# A nanobody against a helical site on a phasin domain protein

The target is a phasin domain-containing protein from Chlorogloeopsis, and our sequence may be just one domain of it. The site is helical, with one stretch contributing glutamates and aromatic rings, and another contributing lysines and methionines.

The target sequence: MHKISNQSIQQSIQHSLLAQKHGDLVFTCGKSLQKHENQTIQEYGSFIEEYSQIIQQYAQESLMYSQLLIYAQNSTMIYSKAVEAHAKAAKAYGMAMRMYKQVVEMIIKGV

The starting nanobody, 113 residues long: QVQLVESGGGLVQPGRSLRLSCAASGYDLDFGRPAWYRQAPGKQRELVASIGITGSTTYADSVKGRFTISRDNGKNTVYLQMNSLKPEDTAVYYCNVFPRDYWGQGTQVTVSS

Numbering runs sequentially along each chain, without an antibody numbering scheme. Every structure here is computed, and each change in binding is a prediction rather than a measurement.

We begin in CDR1, where binder F31 lies against target Y51, K91 and M95, and its backbone hydrogen-bonds to Y51. Binder R33 forms salt bridges with target E43 and E50, hydrogen-bonds to S46 and rests on F47. From CDR2, I53 and T54 cover the surface around target E50. From CDR3, F98 and P99 sit on target Y44 and F47.

Each design is built on the best so far, the template, and compared with it. Substitutions always refer to the nanobody.

## Around target F47 and the glutamates

The first design combines R33→K, T57→L and F98→Q, and the result is a large predicted loss. Lysine keeps the charge of R33 but lacks the broad guanidinium group that can engage target E43 and E50 together. Glutamine puts a polar amide where a ring met target Y44 and F47, while T57 has no lasting contact to lose. The model cannot place this nanobody with confidence, so we have no new contacts to trust, and these explanations are inferences from the old ones.

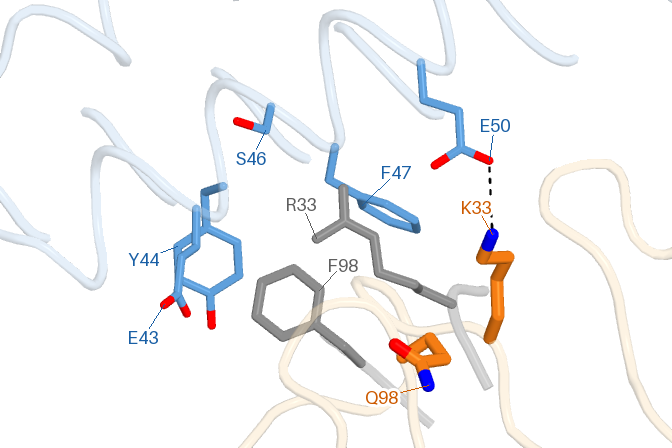
R33→K and F98→Q beside target E43, F47 and E50, with old side chains in gray, new ones in orange and target residues in blue. Here and below, any dashes link polar atoms that lie close in one sampled model; a bond that most other predictions lack is treated as absent in the text.

With R33→F, G52→K and P99→D, we again get a large predicted loss and no reliable pose. Phenylalanine cannot form the salt bridges of R33, and aspartate brings charge to where P99 lies on target Y44, F47 and M99. A lysine at CDR2 position 52 might pair with target E50, but any such benefit is hidden.

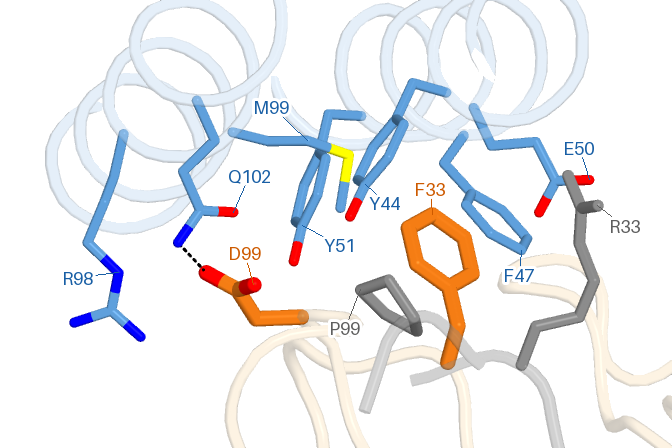
R33→F and P99→D near target Y44, F47, E50 and M99.

Next come G52→E, I53→P and F98→Q, also a large predicted loss. The placement is uncertain, but glutamate would put a negative charge near target E50. Proline has no backbone NH and restricts the loop, which could disturb the backbone hydrogen bond from I53 to E50.

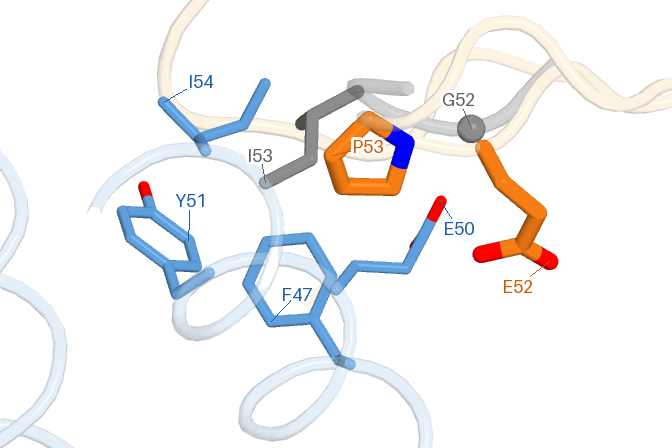
I53→P and G52→E laid onto the template's pose, with target E50, Y51 and I54.

Taking T54→S, S56→T and F98→G together gives a large predicted loss. The CDR2 substitutions merely move a methyl group from one position to another. Glycine, however, removes the entire side chain that covered target E43, Y44 and F47. That makes it the natural suspect, though we have neither a dependable pose nor a design that tests it alone.

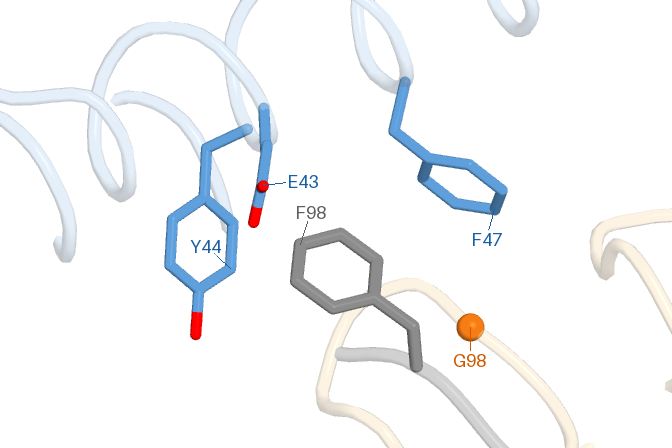
F98→G beside target E43, Y44 and F47.

## Target Y51 and the surrounding surface

F31→I, I53→M and T54→Y produce a large predicted loss, with no settled binding position. All the new side chains can make hydrophobic contacts, so shape may be the issue. A branched isoleucine replaces the flat ring against target Y51 and M95, a flexible methionine replaces I53, and a bulky tyrosine must fit beside target E50 and Q53.

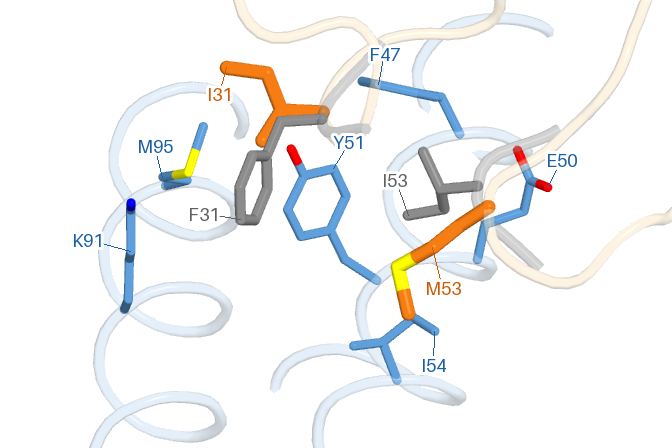
F31→I and I53→M superimposed on the template's pose, among target Y51, I54, K91 and M95.

The pair F31→M and R33→S brings a clear predicted loss, though a less severe one. Methionine might imitate some of the ring's packing, but serine is too short and has no charge to stand in for R33 at target E43 and E50. Where this variant sits remains unclear.

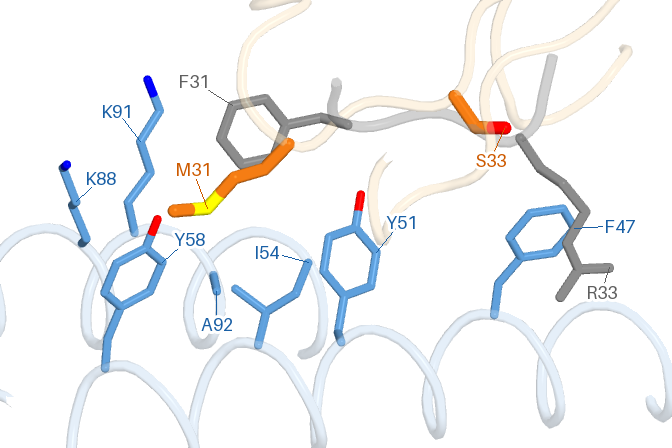
F31→M and R33→S with target F47, Y51, I54 and K91.

For I53→K, F98→V and P99→F, the predicted loss is large. Lysine brings charge to the spot where I53 meets target Y51 and I54. In CDR3, the ring moves along by one position and proline's backbone constraint goes. The model finds no convincing arrangement, which suggests that simply keeping an aromatic residue in the loop is insufficient.

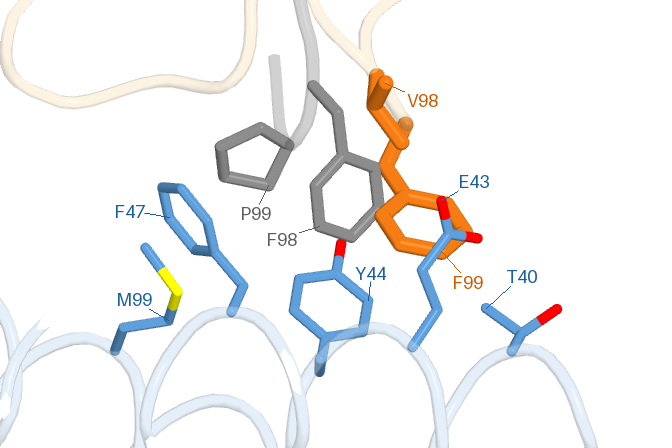
P99→F and F98→V placed on the template's pose, near target Y44, F47 and M99.

Now consider G32→P, T54→M and S56→Y: another large predicted loss. Binder G32 only grazes target F47, and S56 only grazes E50. With no firm pose to inspect, one possibility is that proline distorts the backbone between F31 and R33. Another is that the larger CDR2 side chains crowd the helix.

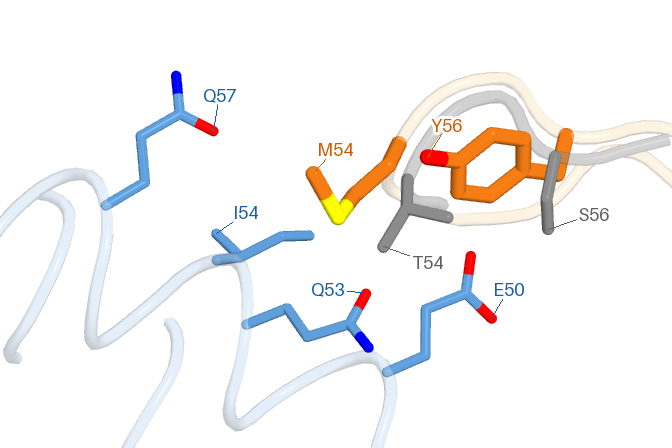
T54→M and S56→Y beside target E50, Q53, I54 and Q57.

## Target M95, M99 and their neighbors

G52→R, F98→I and P99→E lead to a clear predicted loss. Isoleucine keeps position 98 hydrophobic, but glutamate is probably a poor partner for the target Y44, F47 and M99 surface that proline covers. The pose is too uncertain to tell whether the arginine reaches target E50.

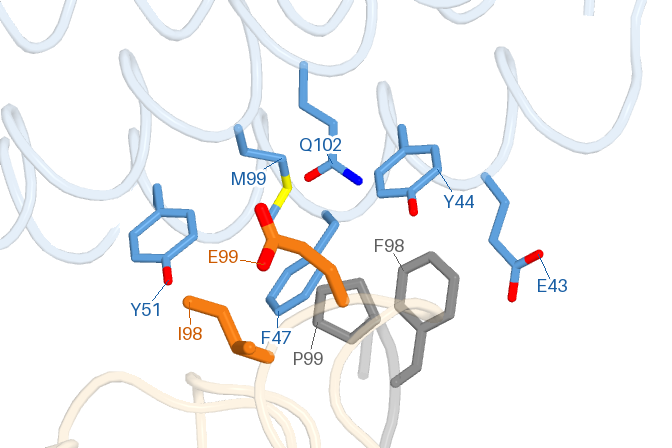
P99→E and F98→I near target Y44, F47 and M99.

A clear predicted loss also follows F31→I, I53→V and P99→K, again without a trustworthy pose. The smaller side chains at 31 and 53 would cover less of target Y51 and its neighbors. Position 99 has now carried both signs of charge in losing designs, which is consistent with a preference for a nonpolar residue.

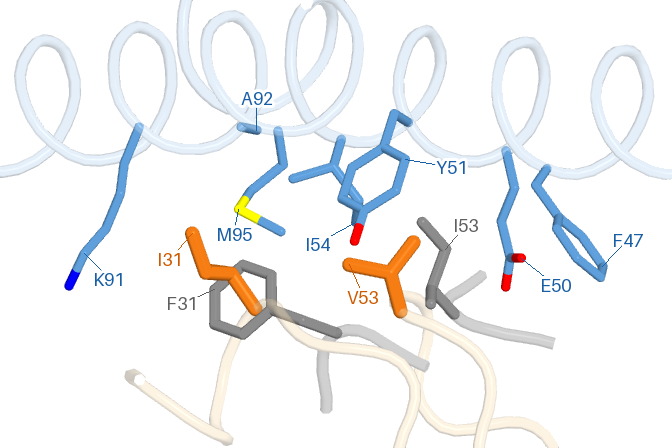
F31→I and I53→V with target Y51, I54, K91 and M95.

When we make G32→Y, R33→H and S56→L, the outcome is a clear predicted loss. Histidine is shorter than arginine and mostly neutral at physiological pH, so it is unlikely to sustain the salt bridges to target E43 and E50. The nanobody has no secure placement, and we cannot read the separate effects of the tyrosine and leucine.

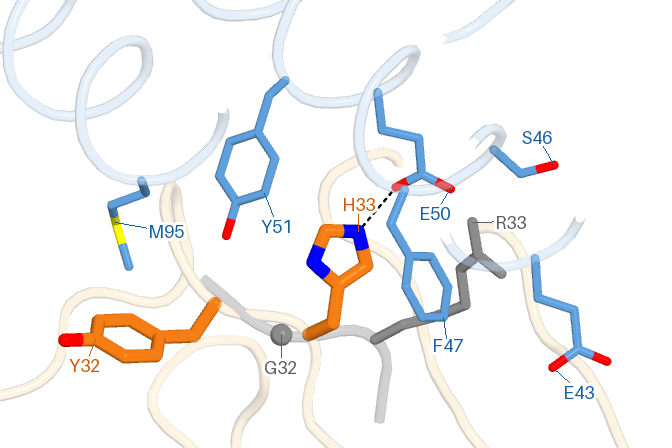
R33→H and G32→Y near target E43, F47, E50 and M95.

F31→H, G32→P and R33→N rewrite consecutive CDR1 residues, at a large predicted loss. The ring against target M95 becomes more polar, the backbone stiffens, and the charge facing the target glutamates disappears. Any of these could account for the lack of a well-defined complex.

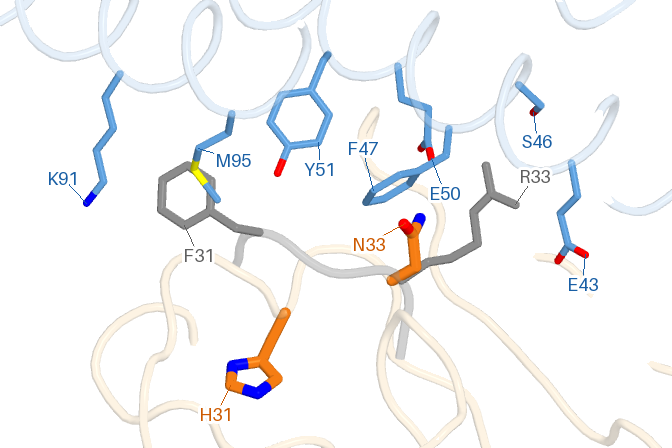
F31→H and R33→N overlaid on the template's pose, with target E43, E50, Y51 and M95.

## The helix face from target E43 to I54

With just G32→T and I53→R, we see a large predicted loss and an unresolved pose. Arginine might seem a good match for target E50, but I53 hydrogen-bonds to that residue through its backbone, and also packs against Y51 and I54. A charged side chain may suit that surface poorly, and the branched threonine may add strain in CDR1.

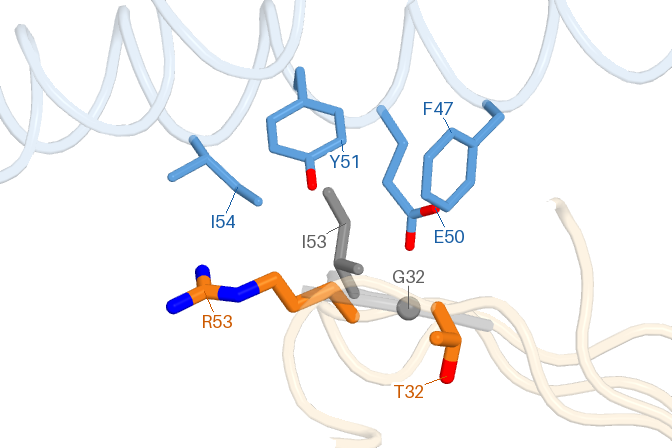
I53→R and G32→T beside target F47, E50, Y51 and I54.

The combination G32→S, T54→V and P99→Y returns a clear predicted loss. Serine is small, and valine is close to threonine in shape. The biggest change swaps the compact proline on target F47 and M99 for a large ring that may not fit, although the model offers no reliable geometry to check.

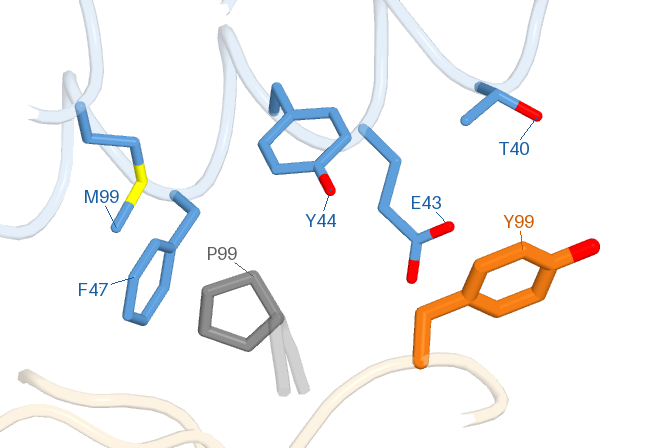
P99→Y set onto the template's pose, near target Y44, F47 and M99.

Then we have R33→K, P34→V and F98→E, a large predicted loss that leaves the binding position in doubt. Binder P34 has no persistent contact with the target. More plausibly, lysine again falls short of the arginine's network, while glutamate lands next to target F47 and the like-charged E43.

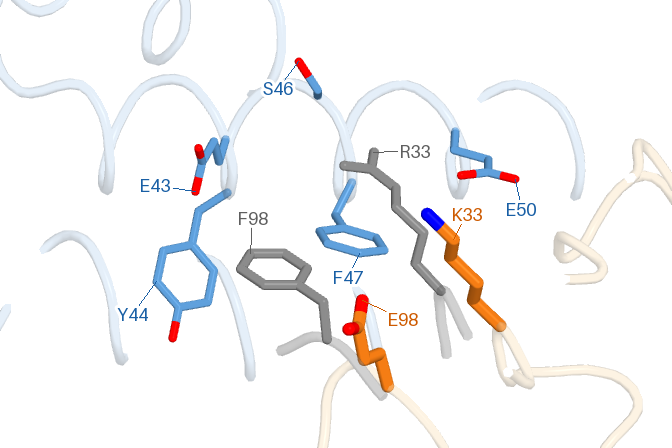
R33→K and F98→E with target E43, Y44, F47 and E50.

G32→Y, G52→S and F98→M deliver a large predicted gain, and this design becomes the template. Binder Y32 now packs against target M95, where glycine had no side chain to offer. M98 keeps the contact with target F47 but gives up E43 and Y44. S52, like the glycine before it, only brushes target E50.

The rest of the interface adjusts too. Binder D30 gains a hydrogen bond to target Y58 and a salt bridge to K88. F31 trades its packing on target Y51 for I54 while keeping its backbone hydrogen bond, and P99 leaves target Y44. This looks like a shift toward the CDR1 end of the site, for which no single substitution can take credit. Notice that Y32 appeared earlier in a losing design, one that also gave up R33.

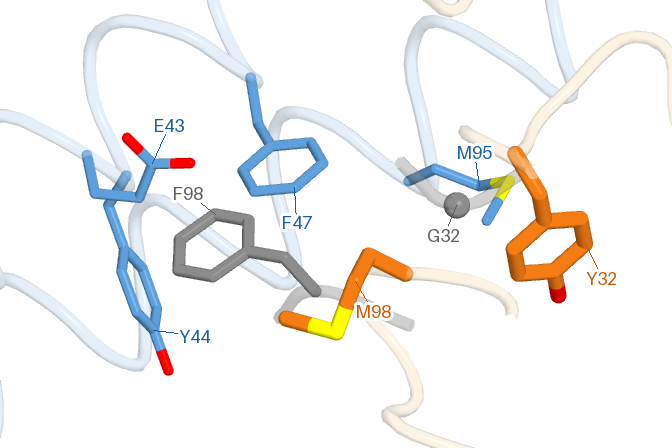
F98→M and G32→Y with target E43, Y44, F47 and M95.

## Target Y58, the basic residues and the rim

On this template, D30→E and R100→G give a clear predicted gain, and both are carried forward. E30 makes the same hydrogen bond to target Y58 and salt bridge to K88, perhaps more comfortably with its extra methylene. In CDR3, binder R100 sat close to target R98, whereas glycine makes no sustained contact. Relief of that repulsion is a reasonable explanation, but the two effects are not separated.

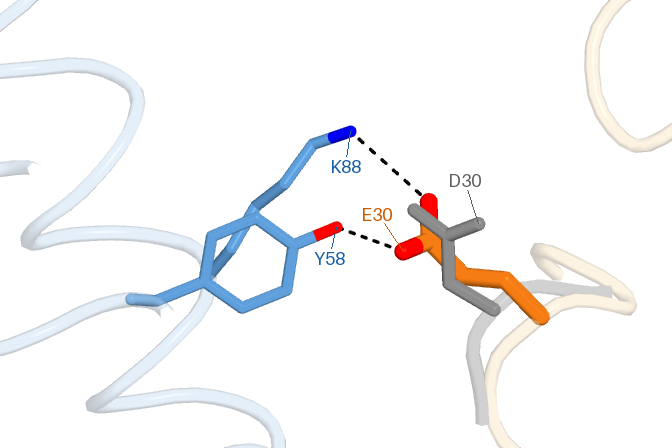
D30→E beside target Y58 and K88.

F31→K, Y32→S and S52→D result in a large predicted loss, and the pose is no longer well defined. In the template, F31 nestles among target I54, K88, K91, A92 and M95, so a lysine there would face positive charges. Serine is too small to cover M95 as Y32 does, and aspartate would approach target E50. We keep the template as it is.

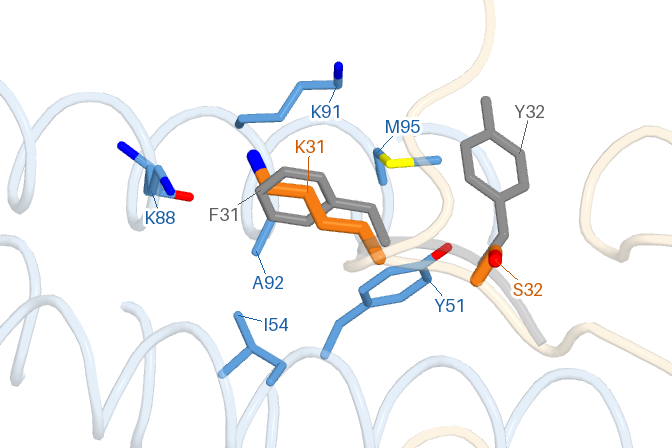
F31→K and Y32→S laid over the template's pose, among target I54, K88, K91 and M95.

With P34→V, T54→P and S56→R, there is a clear predicted gain, and we keep all three. P54 lies against target E50 and Q53 just as threonine did, and positions 34 and 56 make no stable target contact before or after. Elsewhere, binder D28 acquires a salt bridge to target K91. The contacts at the substituted positions do not explain the gain, though moving a proline from CDR1 to CDR2 may change how the loops settle.

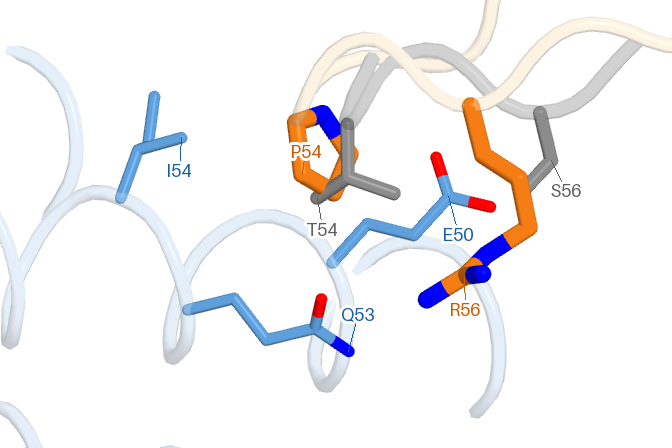
T54→P and S56→R near target E50, Q53 and I54.

## The whole interface

That last design is the best overall, with a confidently modelled interface and a large predicted gain over the start. It carries D30→E, G32→Y, P34→V, G52→S, T54→P, S56→R, F98→M and R100→G.

Its sequence: QVQLVESGGGLVQPGRSLRLSCAASGYDLEFYRVAWYRQAPGKQRELVASISIPGRTTYADSVKGRFTISRDNGKNTVYLQMNSLKPEDTAVYYCNVMPGDYWGQGTQVTVSS

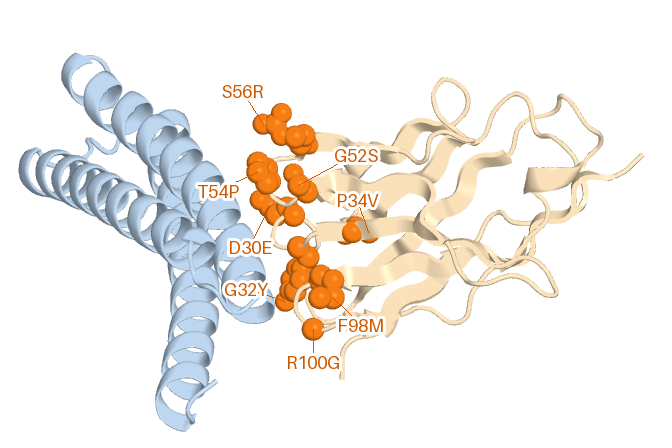
The final complex, with the target in pale blue, the binder in pale orange and side chains that differ from the start as orange spheres.

So what does this target want? The predictions favor a CDR1 that matches charge at both ends of the site: arginine at 33 for target E43 and E50, and acidic residues at 28 and 30 for target K91 and K88, with E30 also reaching Y58. Between them, they favor aromatic rings, with F31 on target I54, K91 and A92, and Y32 on M95.

In CDR2, the favored arrangement is isoleucine at 53 against target Y51 and I54, a small residue at 52, and a compact one such as proline at 54. In CDR3, it is nonpolar cover for target F47, from a flexible methionine at 98 and a proline at 99 that also meets target M99.

The predictions argue against replacing F31, R33, I53 or P99, even conservatively, since every design that does so has a predicted loss. They also discourage charge on the hydrophobic contacts, and like charges facing target E43, E50, K88, K91 or R98. Because the substitutions always come in groups, these preferences are best supported as a combination, and each individual one remains an inference.